# Editing a minibinder against holo-[acyl carrier protein] synthase

The target, holo-[acyl carrier protein] synthase from Mycoplasmopsis, or possibly one domain of it: MFNHNIGLDMTKISRFQELKKSTIIRILSAEEFIEFDELKSDYEKQKFLATRWCIKEAMFKADNAIPAFDKITIIKKQGVYIHSDFMISTTDEDDLIIAVVMKK

The starting design, an 89-residue minibinder: SPIEKIREYLDEIVELDPEVKDVVEEVKKVMRENGDLKVMAEKAQKVLFAAAKKGGKARKTIAELVQFLVKIETPNDDDNDEFQKLLAQ

Predicted structure:
């Protein structure tokens, strides 16, 4: 087990096209799934999924003892991603998303 | 059973937020009217999504029930393969 306090992940938005609902609920918490369902465009849905996946992968790299992804809820307020246990920053360009997290 | 689990969630939802009692009654109506478990789960989700969007004290429990209903609606076989492909990055 490695606990580094900082985690980084990178993924492509396009990997999250046309995922089955049963796969999506393994990535997203119940609350995130409600938010995901409200999104109107396929691209917004893909980006939402890719971003939460990327953040949660980065969280796992920082702390191997985090809960399963579907038990982790990431909140976005005023452009900032928030979790009680991690500081989070993301960037995206074209098809690429990068997330970095730091344990508080 | 799935039906008993749904009823337990509905009881908790009304206890947390009596203002959504009409939503709970609509879900119970869906359960009575639809014998096919997958069809019932799909229809109940739509009612519960609308309630969850309004927020309130029961929002988290409503979201948990929605997630349970999705699992009833969708079997796991295909998502194991697809999920594993995502992990192989």
């Amino acid at each position: 087990m490695f606990n580094h306090n900082i985690g980084l992940d990178m993924t492509k938005i396009s990997r999250f096209q046309e995922l089955k609902k049963s796969t999506i609920i393994r990535i997203l918490s119940a609350e995130e799934f409600i938010e995901f369902d409200e999104l109107k465009s396929d691209y917004e849905k893909q980006k939402f999924l890719a971003t939460r996946w990327c953040i949660k992968e980065a969280m796992f790299k920082a702390d191997n003892a985090i809960p399963a992804f579907d038990k982790i809820t990431i909140i976005k307020k005023q452009g900032v991603y928030i979790h009680s246990d991690f500081m989070i920053s993301t960037t995206d360009e074209d098809d690429l998303i990068i997330a970095v997290v730091m344990k508080k | 059973s799935p039906i008993e689990k749904i009823r337990e969630y509905l009881d908790e939802i009304v206890e947390l937020d009596p203002e959504v009692k009409d939503v709970v009654e609509e879900v119970k109506k869906v359960m009575r009217e639809n014998g096919d478990l997958k069809v019932m789960a799909e229809k109940a989700q739509k009612v519960l999504f609308a309630a969850a969007k309004k927020g309130g004290k029961a929002r988290k429990t409503i979201a948990e029930l929605v997630q349970f209903l999705v699992k009833i609606e969708t079997p796991n076989d295909d998502d194991n393969d697809e999920f594993q492909k995502l992990l192989a990055q």

The site is mostly helical. It offers nonpolar surface at target Ile25, Ala30, Phe33 and Ile34, and again at Phe16, Ile27 and Trp53. Its charged residues include the basic Arg15, Lys21 and Arg26 and the acidic Glu31, Asp37 and Glu38. Binder helices 3 and 4 cover the first nonpolar patch, while helix 5 lies against the second.

All structures and changes in binding described here are predictions, not measurements. Each candidate is made from, and compared with, the best design so far, called the reference.

## 1. A52M + Q67F

A52M + Q67F is inferior by the score to the starting design. In the reference, binder Ala52 rests on target Ile34, and binder Gln67 on target Ala30. Both replacements are bulkier and may crowd the interface. The candidate cannot be placed reliably on the target, however, so crowding is only an inference, and neither edit can be singled out.

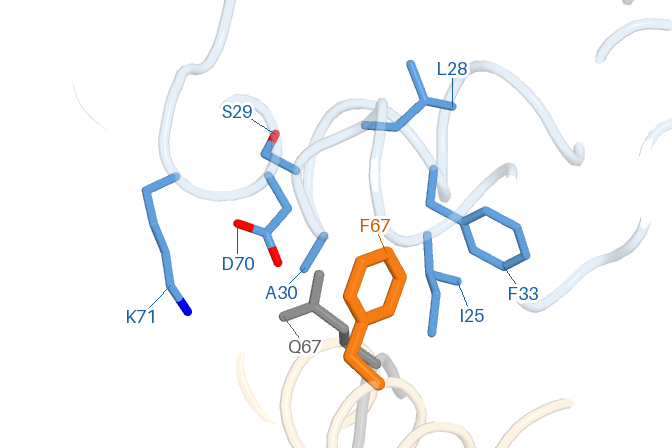
Q67F near target Ile25, Ala30 and Phe33, with the old side chain in gray, the new one in orange and target residues in blue. Only one of the repeated predictions is pictured each time, with dashes for its possible hydrogen bonds; the text counts only contacts that most of the models share.

## 2. K71Q + D78M

K71Q + D78M scores about level with the reference and is not kept. Binder Lys71 lies against target Ile25, which glutamine only grazes, and binder loop position 78 makes no lasting contact with either side chain. A salt bridge appears between binder Arg59 and target Glu38, perhaps offsetting the lost packing.

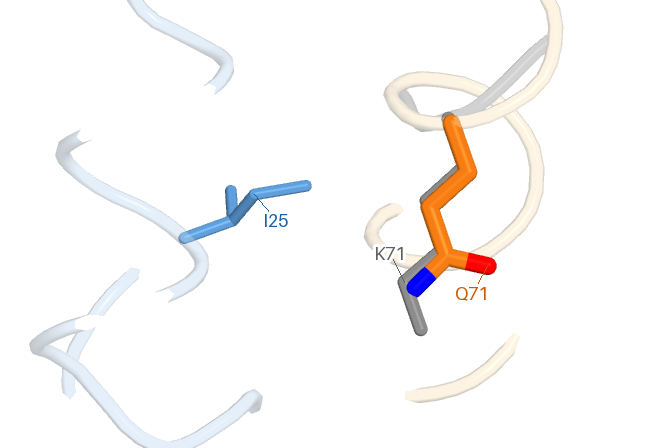
K71Q beside target Ile25.

## 3. K71R + E73Y

With K71R + E73Y, the design is expected to be a weaker binder, so the reference stands. Originally, binder Lys71 touches target Ile25, and binder Glu73 forms a salt bridge with target Lys21. Neutral tyrosine cannot preserve that charge pair, a plausible cost. No dependable binding arrangement emerges, though, and the arginine could also contribute.

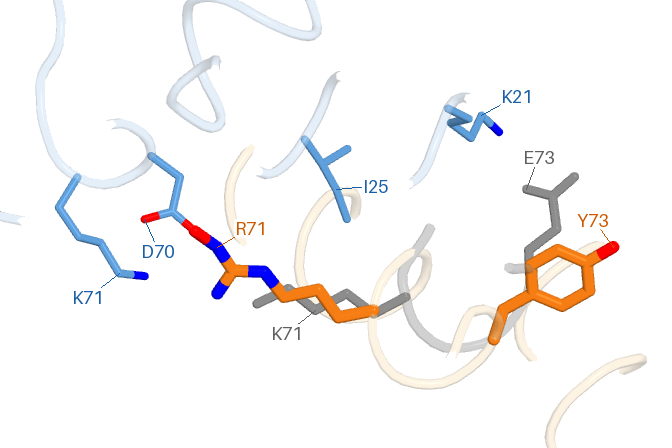
K71R + E73Y with target Lys21, Ile25, Asp70 and Lys71.

## 4. K60M + F83E

K60M + F83E is far inferior by the score and is discarded. Binder Lys60 only brushes target Glu31, whereas binder Phe83 nestles among target Thr23, Arg26, Ile27 and Trp53. Glutamate there would remove an aromatic surface and bring a charge into partly nonpolar surroundings, where shedding water is costly. That makes F83E the likelier cause, although it is not tested alone and the candidate's placement is uncertain.

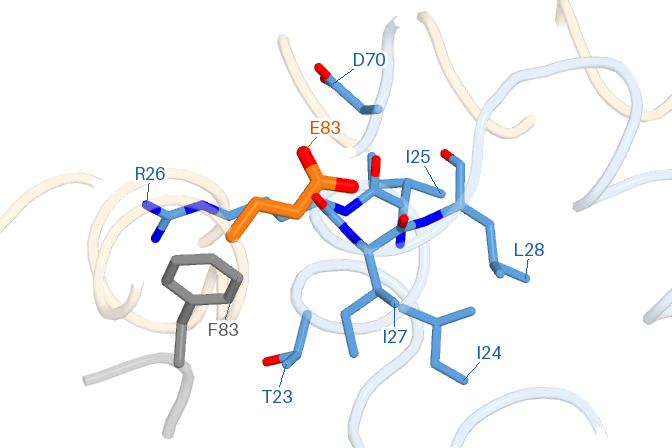
F83E, overlaid on the reference pose, near target Thr23, Arg26 and Ile27.

## 5. E64F + D78H

E64F + D78H is expected to give a weaker binder and is set aside. In the reference, binder Glu64 hardly reaches target Ala30, and binder Asp78 has no regular partner on the target. These sparse contacts do not explain the decline, and the candidate yields no trustworthy complex to inspect.

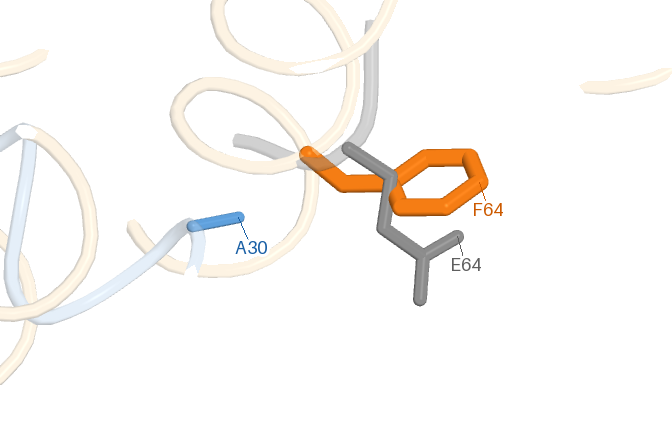
E64F, overlaid on the reference pose, beside target Ala30.

## 6. F49I + L87K

F49I + L87K is superior by the score and becomes the reference. On binder helix 3, Phe49 lies across target Phe33, Ile34 and Asp37, while the smaller isoleucine just skims the last two. On binder helix 5, Lys87 keeps the contact that leucine makes with target Trp53, as its long hydrocarbon stem allows. Reduced contact does not itself explain a gain. A smaller side chain may let the helices settle more comfortably, but the credit belongs to the pair.

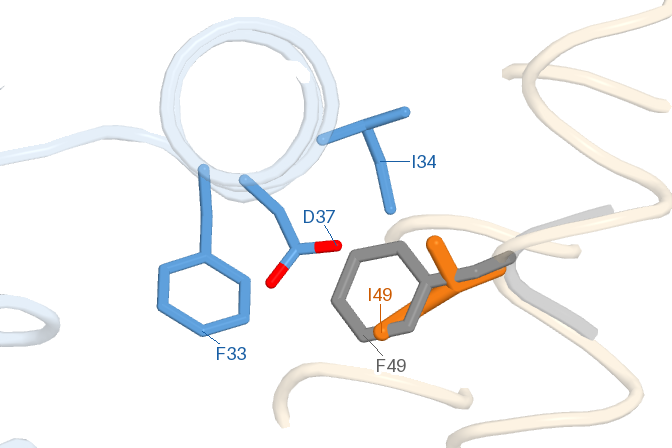
F49I with target Phe33, Ile34 and Asp37.

## 7. K87A

K87A leaves predicted binding about unchanged, and the binder keeps Lys87. Alanine, like lysine, touches target Trp53. This single edit suggests that neither a long side chain nor a positive charge is essential here. It does not establish that F49I causes the preceding gain, since removing leucine could also matter.

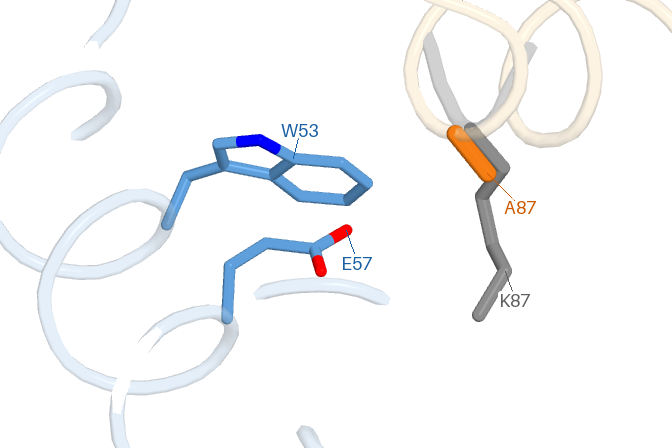
K87A near target Trp53 and Glu57.

## 8. A52L + D77E

The candidate with A52L + D77E is inferior by the score and is dropped. Binder Leu52 still meets target Ile34, but lengthening binder Asp77 to glutamate loses its salt bridge to target Arg26. Keeping a charge does not guarantee keeping its geometry.

Elsewhere, binder Glu73 loses its bridge to target Lys21, and binder Lys53 leaves target Glu38. New contacts, from binder Arg59 to target Ile34 and Glu38 and from binder Gln67 to target Ile25, apparently fail to compensate.

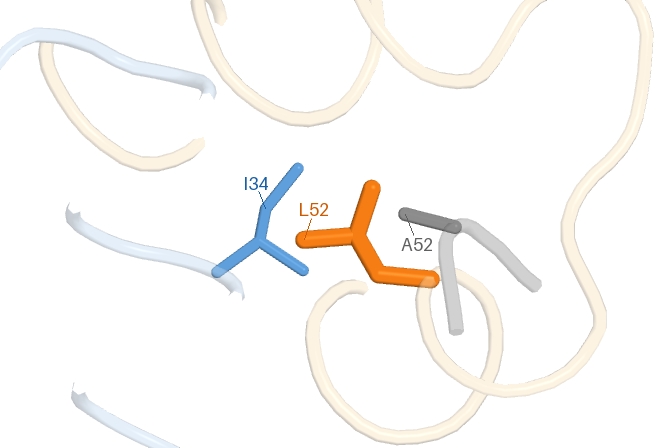
A52L beside target Ile34.

## 9. Q67N + L86N

Q67N + L86N is roughly tied with the reference, which stays. Binder Asn67 has only glancing contact with target Ile25 and Ala30, where glutamine rests on the latter. Binder Leu86 lies against target Arg15, Phe16 and Trp53 and hydrogen-bonds to that arginine through its backbone; asparagine retains only the tryptophan contact.

The binder also shifts. Its Glu82 leaves target Leu19 and Lys20 for a salt bridge with target Arg15, and its Asp81 gains a hydrogen bond to target Thr23. These polar contacts may balance the losses.

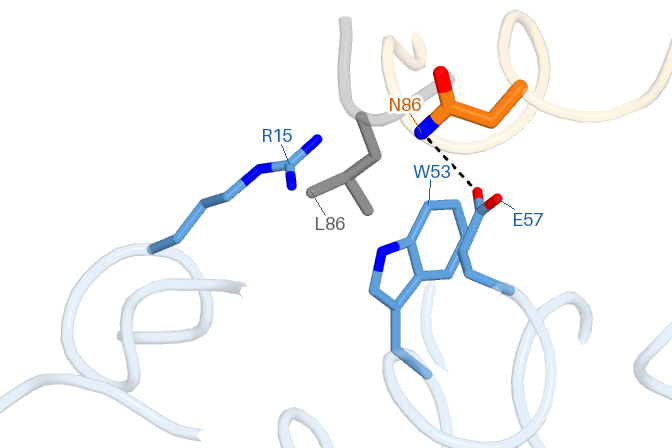
L86N near target Arg15, Trp53 and Glu57, with the old binder overlaid on the new pose.

## 10. E64D + F83Y

E64D + F83Y makes little difference to the score and is not adopted. Binder position 64 remains at the fringe of target Ala30. Binder Tyr83 preserves packing with target Thr23, Arg26 and Trp53, though not Ile27, and binder Lys60 loses contact with target Glu31. Set beside candidate 4, this suggests that an aromatic ring suits binder position 83, with or without a hydroxyl.

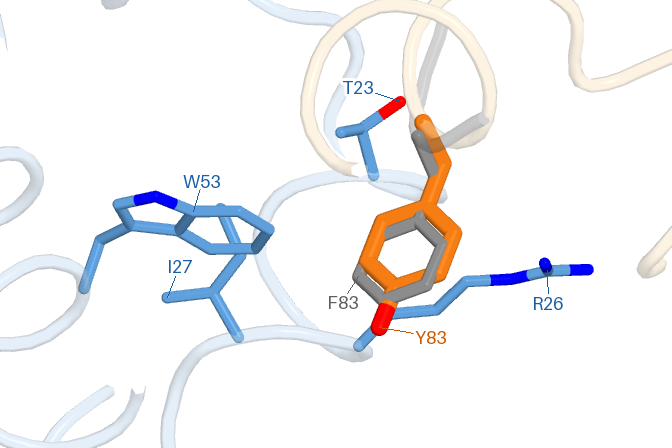
F83Y among target Thr23, Arg26, Ile27 and Trp53.

## 11. Q45R + Q89D

A weaker binder is expected from Q45R + Q89D, so neither edit is kept. At the binder's end, Asp89 replaces glutamine's hydrogen bond to target Arg15 with a salt bridge. Binder Arg45, however, replaces a hydrogen bond to target Lys21 with a close approach of two positive charges, and binder Lys60 loses contact with target Glu31. The repulsion plausibly outweighs the new attraction.

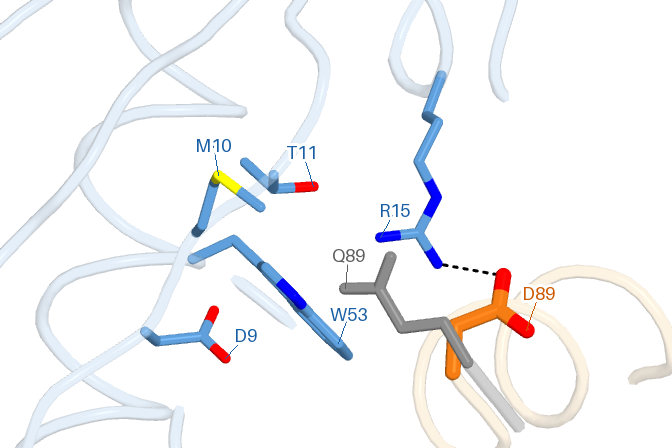
Q89D with target Arg15 and Trp53, and Asp9 through Thr11.

## 12. V70I

V70I is expected to make a stronger binder and is carried forward. Valine at this position on binder helix 4 contacts target Lys21 and Ile25. Isoleucine keeps both and also reaches target Phe33, a contact valine has in the starting design but lacks in the current reference. The gain belongs to this lone edit, probably because one extra carbon fills a small nonpolar gap.

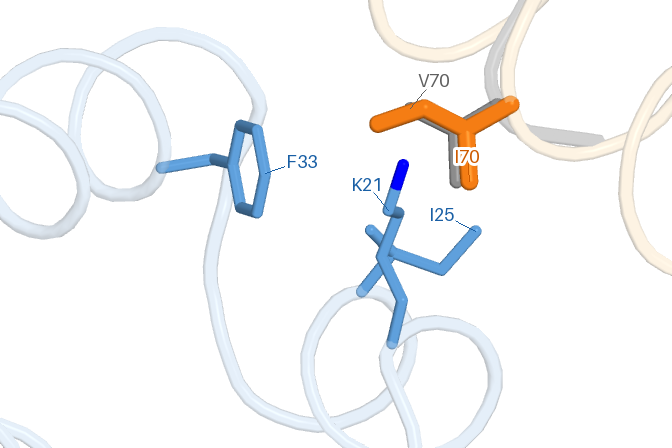
V70I with target Lys21, Ile25 and Phe33.

## 13. R59F + D79E

By the score, R59F + D79E is superior, and both edits enter the reference. Binder Arg59 only grazes target Ile34 and Glu35, whereas phenylalanine settles against target Glu31 and Ile34. Binder loop position 79 gives up its contact with target Ser22, and binder Gln67 loses a hydrogen bond to the backbone of target Leu28. The ring's packing is a reasonable explanation for the gain, but no candidate separates the two edits.

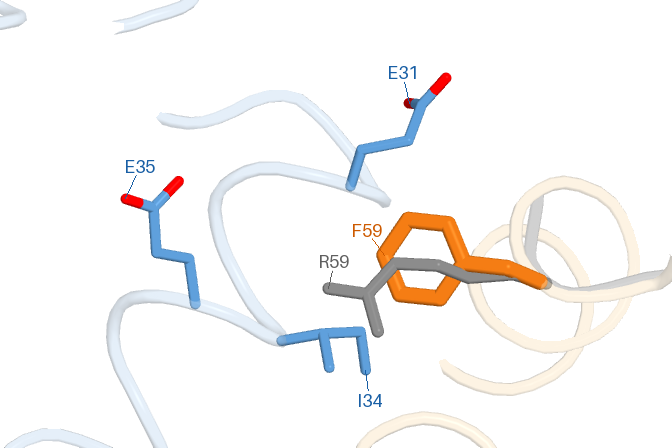
R59F near target Glu31, Ile34 and Glu35.

## 14. Q84N

Q84N is expected to bind about as well as the reference and is not retained. Both amides, on binder helix 5, make only marginal contact with target Arg26, so shortening the side chain probably has little to disturb.

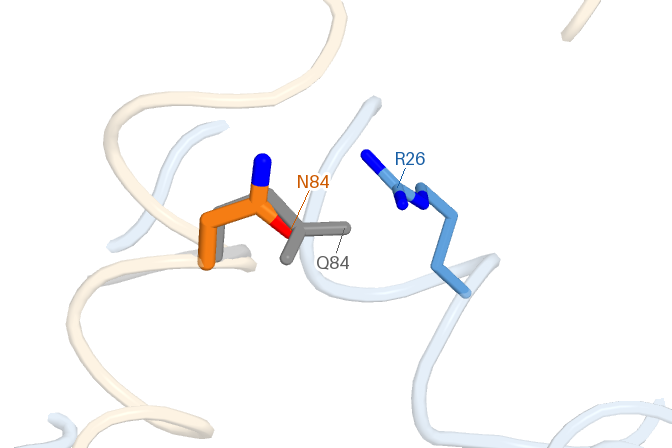
Q84N beside target Arg26.

## 15. N80D + L86M

N80D + L86M is inferior by the score, leaving the reference in place. Binder position 80 loses a faint contact with target Lys20. Binder Met86 keeps the backbone hydrogen bond to target Arg15 and the packing with target Phe16 and Trp53, but leans on target Leu19 instead of the arginine.

Target Asp37 exchanges contact with binder Lys53 for binder Ile49, and the bridge from binder Glu73 to target Lys21 disappears. Flexible methionine may fit less well than leucine, although these other changes cloud the cause.

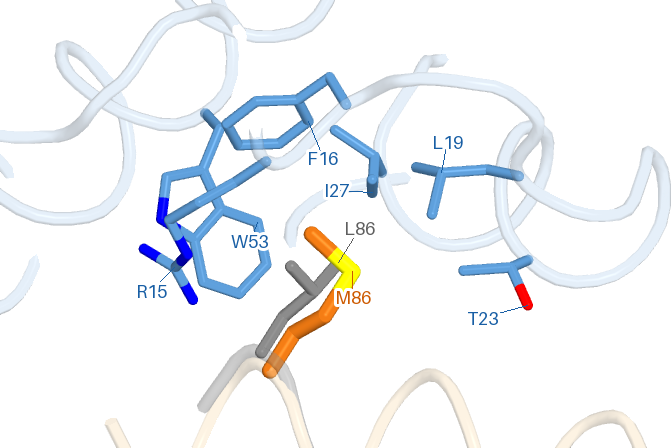
L86M among target Arg15, Phe16, Leu19 and Trp53.

## 16. F59Y + L86M

F59Y + L86M is expected to be a much weaker binder and is rejected. Binder Tyr59 retains packing with target Glu31 and Ile34 and adds a hydrogen bond to that glutamate's backbone. Binder Met86 again trades packing against target Arg15 for Leu19. Binder Gln89 also stops resting on that arginine, and binder Lys53 leaves target Asp37.

Two declines sharing L86M cast suspicion on methionine without isolating it. The contacts do not clearly explain why this decline is so large.

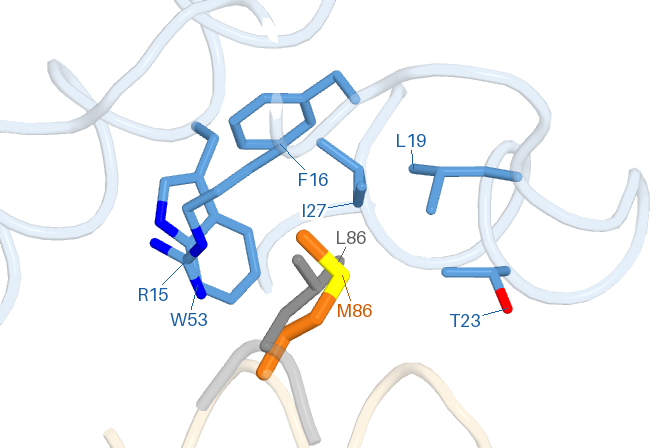
L86M in this candidate, with target Arg15, Phe16, Leu19 and Trp53.

## 17. V20Q

V20Q is on a par with the reference by the score and is not taken up. Neither side chain at this binder loop position makes sustained contact with the target, which fits the unchanged prediction.

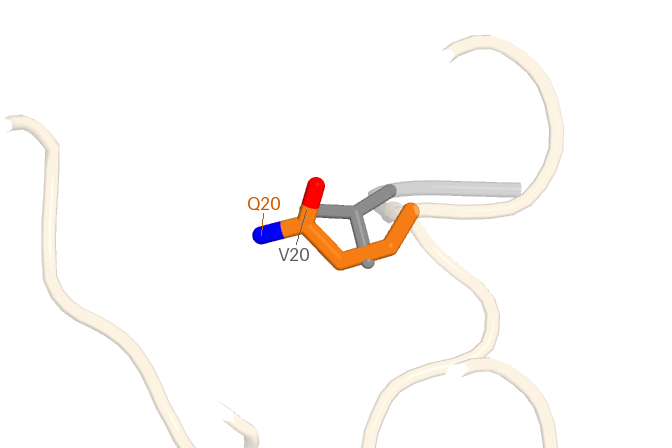
V20Q, with no target residue near enough to be drawn.

## The resulting design and what the target wants

The best design is candidate 13: SPIEKIREYLDEIVELDPEVKDVVEEVKKVMRENGDLKVMAEKAQKVLIAAAKKGGKAFKTIAELVQFLIKIETPNDDENDEFQKLKAQ

It carries F49I + R59F + V70I + D79E + L87K, is far superior to the start by the score, and has a confidently predicted interface.

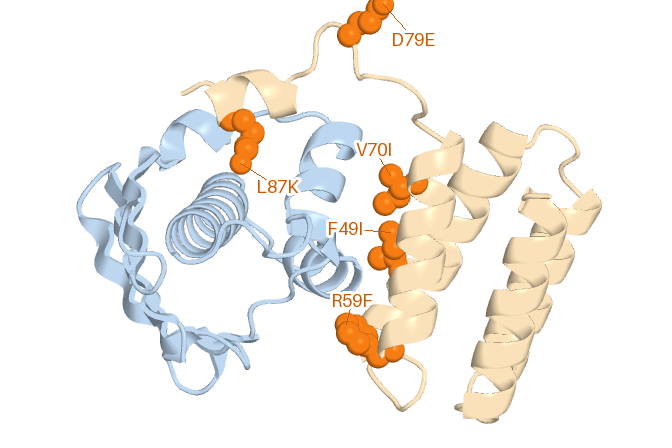
The whole final complex, with the target in pale blue, the binder in pale orange and side chains that differ from the start as orange spheres.

The predictions favor closely fitted nonpolar side chains over target Ile25, Ala30, Phe33 and Ile34. Binder Ala52, Phe59, Ala63, Val66 and Ile70 supply them, with the clearest evidence for isoleucine at 70. Around target Trp53, they favor an aromatic residue at binder position 83 and leucine at 86, although a shifted candidate with asparagine there holds level. Binder position 87 accepts alanine as well as lysine, even though lysine pairs with target Glu57 in the final model.

Polar partners complete the modelled interface. Binder Gln45 and Glu73 engage target Lys21, binder Lys53 pairs with target Asp37, and binder Asp81 with target Arg26. Binder Glu82 hydrogen-bonds to target Thr23 and the backbone of target Lys20.

On the binder, the predictions argue against positive charge at 45, added bulk at 52, loss of the acid at 73, an acid at 83 and methionine at 86. Each of these cautions comes from paired edits, so each remains an inference.